User: The target is a bacterial DUF2853 family protein.

Target sequence: MSKRDELIKKYAADLKSKCGLSADMDLLTKVTKGCGPTIYSDDASTVSASDSAEMERVKKTFLIKKLGLGASDNLDEGIKTVIDQYGRSNRNKYRAAFYYLLVKHFRRESAFS

Starting binder: QYDEAQYRPFFESVFKKTKGTAKETVDKAVETLKELQGDIDEKQFREHRKLARKLYKEYVAANQ

This is the structural model for those sequences.
């Protein structure tokens, strides 16, 4: 079992324990693969909801560029909703799980089909 | 479909730790990634090597 496979299982468990969700494993796998090697870094594998520069990068590089969203799609509201869903006080928000929640919130599973 | 920003910090972490020729350093970086990701096909392996070679050249130029 690869390290990536171990991490995908960890993300699924986190989504269950913190969000009450049984993850779509095909989608979670594709989202995790899309994060590239950031998942192997202690710092880059998590997102900080309080880091406004990081949230802007998520908006530009993931929501706009990867998911094809635009200004009319309420991007900031969606980010806030997913932050609350994953747990506002949760300091271990995994990037891949966070992105999975964004895909589900914005209904853009098709970006990974 | 490579986002260079996702790969650059990872490859650079291997580049700075590896002593040897350019080829040896690039090969180590790509082999390390392959071990972490498991079963990747030959096309993906070649694409990772091409990207690692490009990023290594930029890394060397930036540290001169």
């Amino acid at each position: 079992m690869s390290k990536r496979d171990e991490l995908i299982k960890k993300y699924a468990a986190d989504l269950k324990s913190k969000c009450g969700l049984s993850a779509d494993m095909d989608l979670l796998t594709k989202v995790t693969k899309g994060c590239g090697p950031t998942i192997y870094s202690d710092d880059a594998s998590t997102v900080s909801a309080s880091d406004s520069a990081e949230m802007e990068r998520v908006k530009k590089t993931f929501l706009i560029k990867k998911l094809g969203l635009g200004a009319s799609d309420n991007l900031d509201e969606g980010i806030k909703t997913v932050i609350d869903q994953y747990g506002r006080s949760n300091r271990n928000k995994y990037r891949a799980a966070f992105y999975y929640l964004l895909v589900k919130h914005f209904r853009r599973e098709s970006a990974f089909s | 479909q490579y986002d260079e920003a996702q790969y650059r910090p990872f490859f650079e972490s291997v580049f700075k730790k590896t002593k040897g020729t350019a080829k040896e350093t690039v090969d180590k970086a790509v082999e390390t990634l392959k071990e972490l990701q498991g079963d990747i096909d030959e096309k993906q392996f070649r694409e990772h090597r091409k990207l690692a070679r490009k990023l290594y050249k930029e890394y060397v130029a930036a540290n001169q």

All structures and binding outcomes here are computed predictions, not measurements.

What do the binder edits Y7Q and L33K do?

Reply: Predicted affinity is much lower. Originally, Y7 in the binder's first helix rests on target P37, and L33 in the second on target Y40. The variant has no reliable pose, possibly because polar side chains suit these rings poorly.

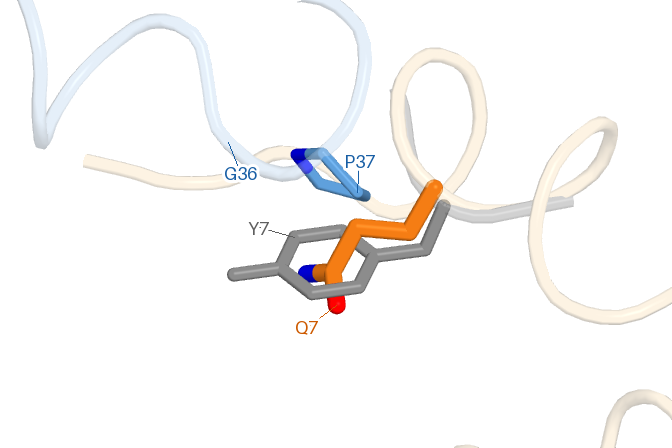
Y7Q beside target G36 and P37, with old side chains gray, new ones orange and target residues blue. Each close-up shows one of several predicted models, with close polar atoms joined by dashes; a bond that most other predictions lack is treated as absent in the text.

User: What about Q1W with L36W?

Reply: This is expected to be a far weaker binder, with no dependable placement. Binder Q1 has no steady contact to lose, but L36 nestles against target K3 and Y40 and makes backbone hydrogen bonds to both and to R4. Tryptophan may crowd that spot.

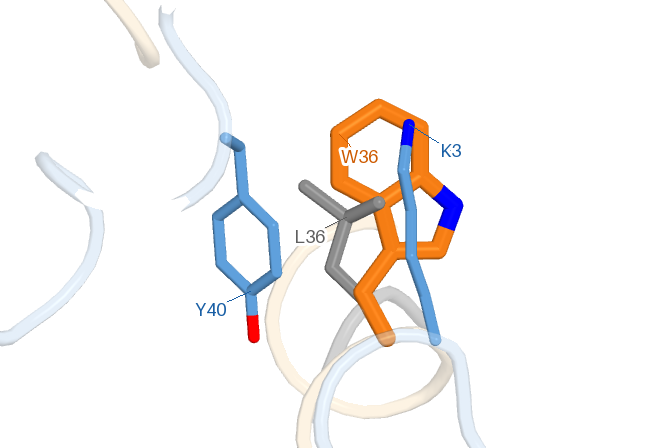
L36W with target K3 and Y40.

User: And Y7W with Q37E?

Reply: Predicted binding is reduced. Binder W7 covers target G36 as well as P37. E37 gains a salt bridge to target R4 but loses glutamine's backbone hydrogen bond to it, so an added charge pair does not guarantee a gain.

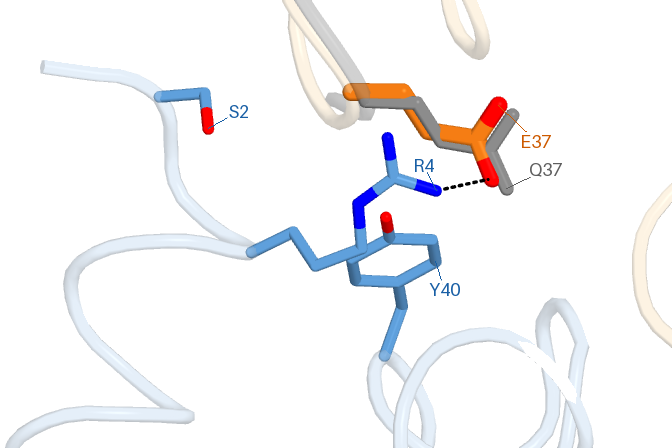
Q37E with target S2, R4 and Y40.

User: Suppose Y7A and F10A go in together?

Reply: They are expected to reduce affinity sharply. Both binder rings lie against target P37, and with alanines no credible pose emerges. Proline packs well with aromatic rings, so the pair probably removes useful cover.

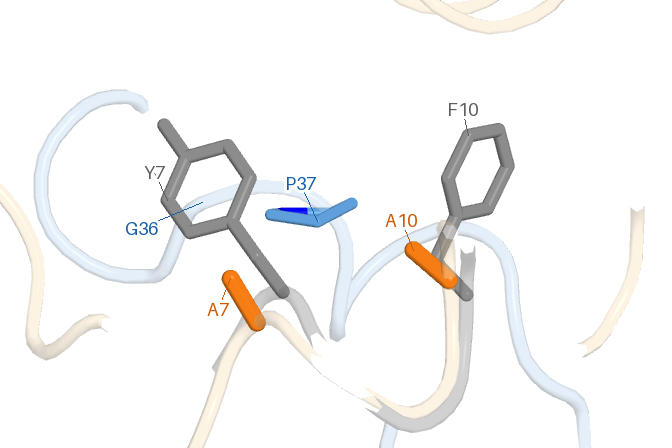
F10A and Y7A near target G36 and P37.

User: How do Q6H and L36H fare?

Reply: Predicted affinity is lower. Binder H6 still touches target T38 but gives up glutamine's hydrogen bond to the G34 backbone and its packing on C35. Backbone hydrogen bonds from binder 36 to target Y40 and binder Q37 to target R4 also go. These losses seem to outweigh the gains, binder F10 reaching target Y40 and binder D39 pairing with target R4.

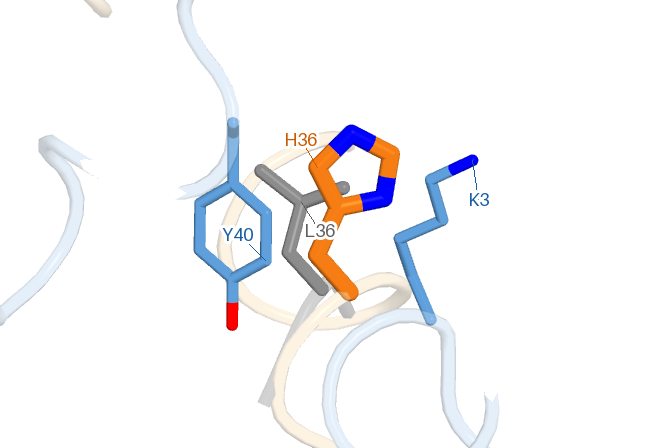
L36H with target K3 and Y40.

User: What happens with Q6L and F10V?

Reply: Predicted binding is greatly reduced, and the pose is uncertain. Leucine cannot make side-chain hydrogen bonds as binder Q6 can, and valine may fall short of target P37. Their separate effects are unknown.

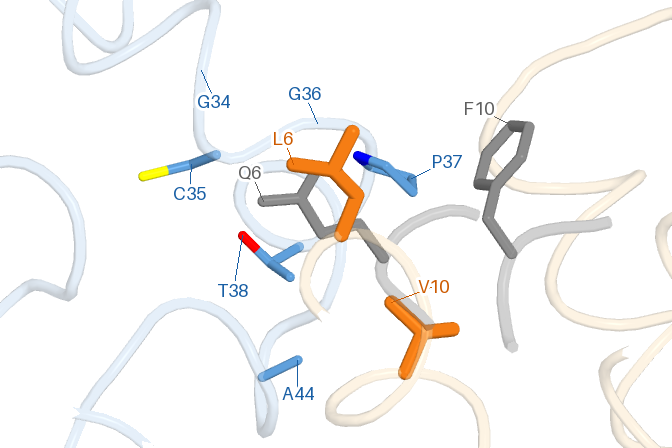
Q6L and F10V around target G34, P37 and T38.

User: And Y7I with Q37T?

Reply: Expect a much weaker binder. The edits replace the ring on target P37 and the glutamine lying along target R4 and Y40. With no trustworthy pose, there are no new contacts to explain the drop.

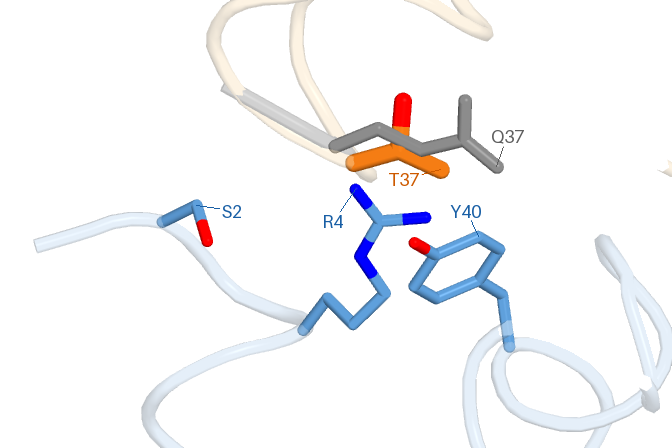
Q37T with target S2, R4 and Y40.

User: What do Y7L and L36F give?

Reply: Predicted affinity falls a long way. Binder L7 only grazes target P37, while F36 spreads across target R4, P37, I39 and Y40. The binder shifts, pulling its Q6 off target C35 and T38 and loosening its Q37 from target R4. A larger residue at 36 may disturb the fit.

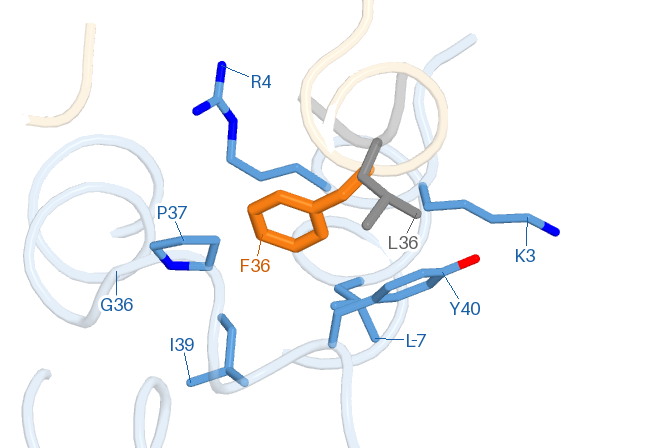
L36F among target K3, R4, P37, I39 and Y40.

User: How about Y7H, L33K and Q37W?

Reply: The trio is expected to reduce affinity severely, leaving no convincing pose, so the starting design remains the current lead. It alters contacts with target P37, Y40 and R4 at once. Both variants carrying L33K fare badly, though neither isolates it.

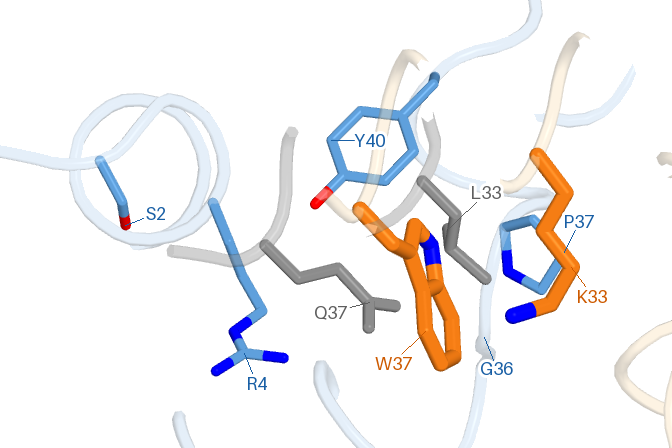
Q37W and L33K near target R4, P37 and Y40.

User: What about Y7T with Q37D?

Reply: Predicted binding is improved, and this becomes the current lead. Binder T7 still packs on target P37. D37 keeps the backbone hydrogen bond to target R4, adds a salt bridge to it and hydrogen-bonds to target Y40. The pose shifts, bringing binder Y2 onto target G34, G36 and P37, while binder Q6 loses its bond to G34. Aspartate's short reach may suit this site, but the edits share the credit.

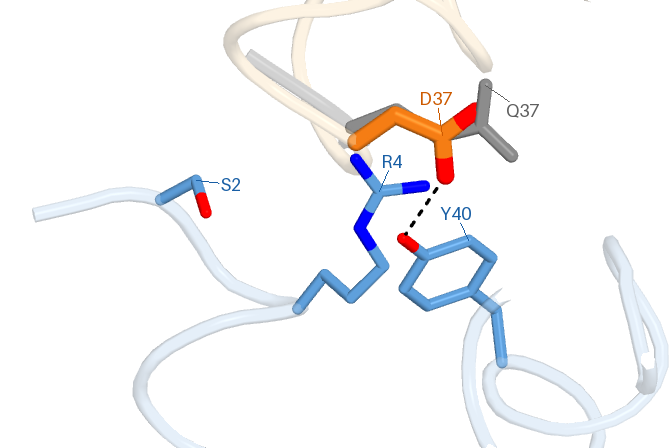
Q37D with target S2, R4 and Y40.

User: On that lead, what do F10M, F11E and L36P do?

Reply: Predicted affinity is far lower, with no reliable pose. In the lead, both phenylalanines touch target P37, and F10 also meets target Y40. Those rings go, and proline at binder 36 lacks a backbone NH and may distort the helix where it bonds to target K3 and R4.

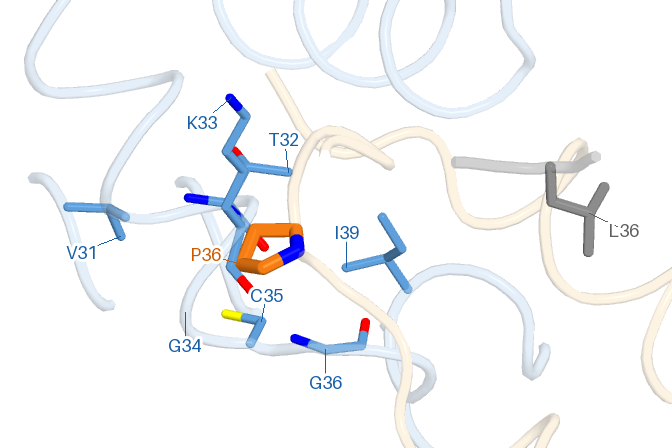
L36P with target residues including G34, G36 and I39.

User: And Q1E, Y2W and H48L?

Reply: The variant is expected to be a much weaker binder. Binder W2 stays on target G36 and P37, trading contact with G34 for a hydrogen bond to the K33 backbone. The pose moves and binder F11 leaves target P37, while E1 and L48 make no steady contact. These changes hardly explain so large a drop.

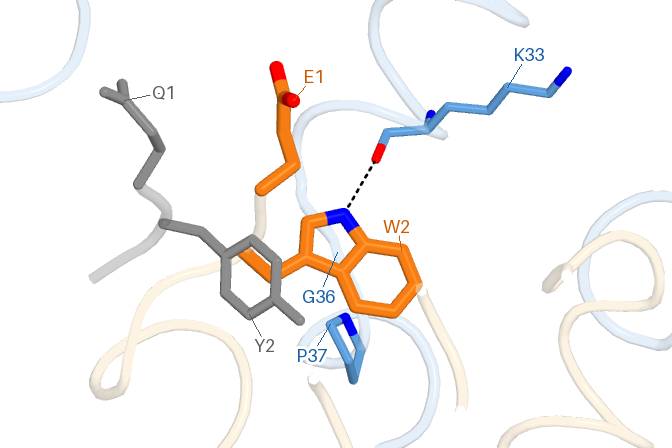
Y2W and Q1E near target K33, G36 and P37.

User: What comes of T18Y and V30A?

Reply: Predicted affinity is higher, making this the current lead. Neither position, in a loop and the second helix respectively, steadily touches the target before or after. The pose shifts: binder Y2 gains a hydrogen bond to target R4 but leaves G34, and binder F10 and F11 leave target Y40 and P37 respectively. The effect is presumably indirect, perhaps through the binder's fold.

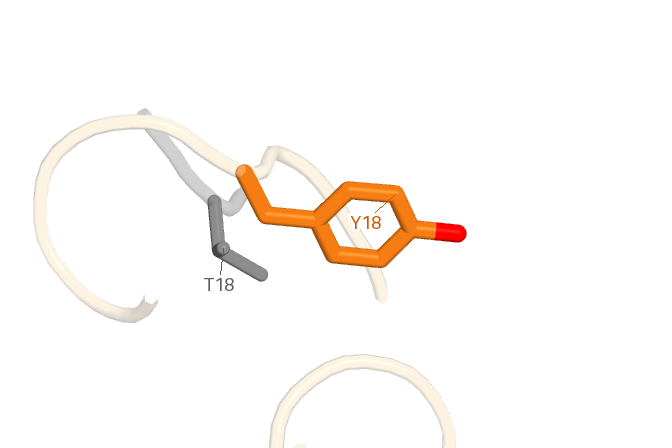
T18Y, with no target residue close enough to draw.

User: What about T7Y, A30V and D37H?

Reply: Predicted binding is essentially unchanged, so the current lead stays. Binder H37 loses the salt bridge to target R4 but still hydrogen-bonds to target Y40. Binder Y7 covers target G36 and P37 as Y2 withdraws, and binder Q6 regains its bond to target G34. V30 makes no steady contact. The salt bridge appears dispensable in this combination.

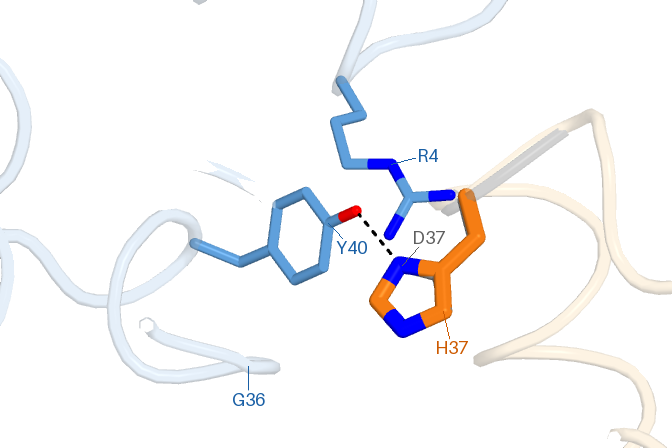
D37H with target R4, G36 and Y40.

User: And Q6L with K50E?

Reply: These are expected to reduce affinity greatly. Binder Q6 packs only on target T38, whereas L6 settles among target V31, C35, F62, Y99 and F112. The binder shifts, and its L36 loses both packing and backbone bonding with target K3. Reaching that hydrophobic patch may cost the original grip, though E50, in the third helix and clear of the target, could also matter.

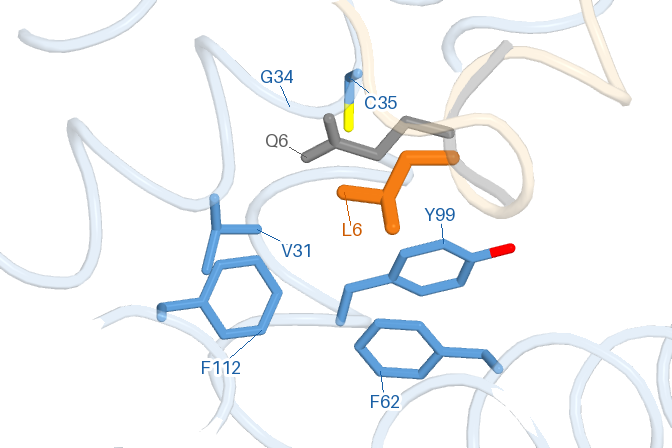
Q6L among target V31, C35, F62, Y99 and F112.

User: What do Y2F, A5E and Q6L do?

Reply: This is expected to be a stronger binder, and it becomes the current lead. Binder F2 loses tyrosine's hydrogen bond to target R4 but lies across target G34, G36 and P37. Here L6 packs on target T38 and R95, with a backbone hydrogen bond to T38, while E5 makes no steady contact. Binder F10 returns to target Y40, and binder L33 meets both P37 and Y40. Fuller nonpolar packing may explain the gain, and leucine's effect at 6 seems to depend on the accompanying edits.

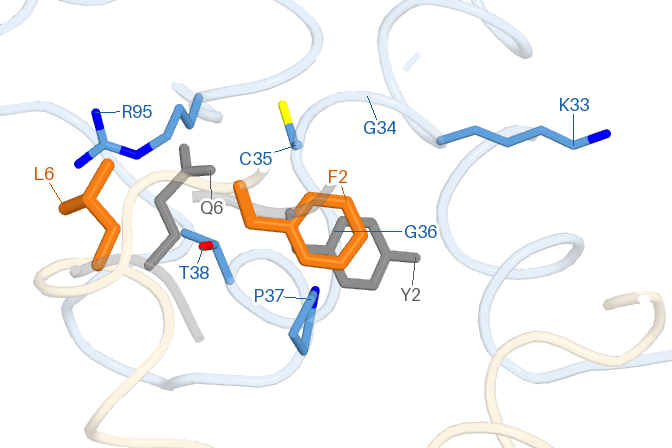
Y2F and Q6L near target G34, G36, P37, T38 and R95.

User: Which design is best overall?

Reply: That last variant, carrying Y2F, A5E, Q6L, Y7T, T18Y, V30A and Q37D. Its predicted affinity is much higher than the starting design's, and its interface is modelled with confidence.

Final binder: QFDEELTRPFFESVFKKYKGTAKETVDKAAETLKELDGDIDEKQFREHRKLARKLYKEYVAANQ

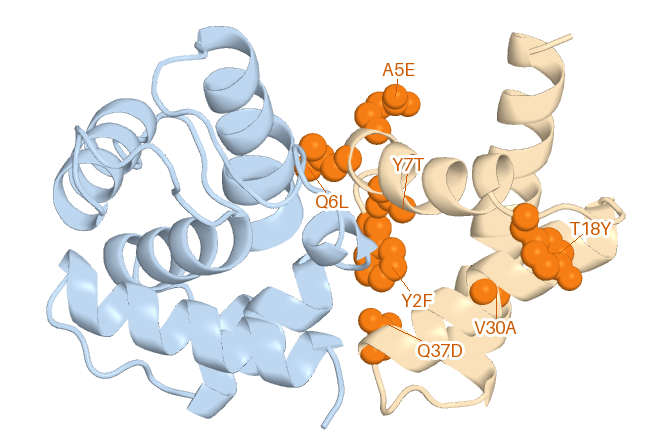
The final complex, with the target pale blue, the binder pale orange and side chains that differ from the start as orange spheres.

User: What does this target want from a binder?

Reply: The predictions favor nonpolar cover over target P37 and Y40, supplied by binder F2, F10 and L33, with threonine or tyrosine at binder 7. Leucine at binder 6 suits target T38 and R95 in the final combination. Near target K3, R4 and Y40, they favor leucine at binder 36 with its backbone hydrogen bonds intact, and a compact hydrogen-bonding residue at 37. Aspartate there joins binder D39 in pairing with target R4, though histidine is tolerated in one combination.

They disfavor variants that remove the ring at binder 10, put lysine at 33, or place rings or proline at 36. Every variant combines edits, so these preferences are inferences about each position.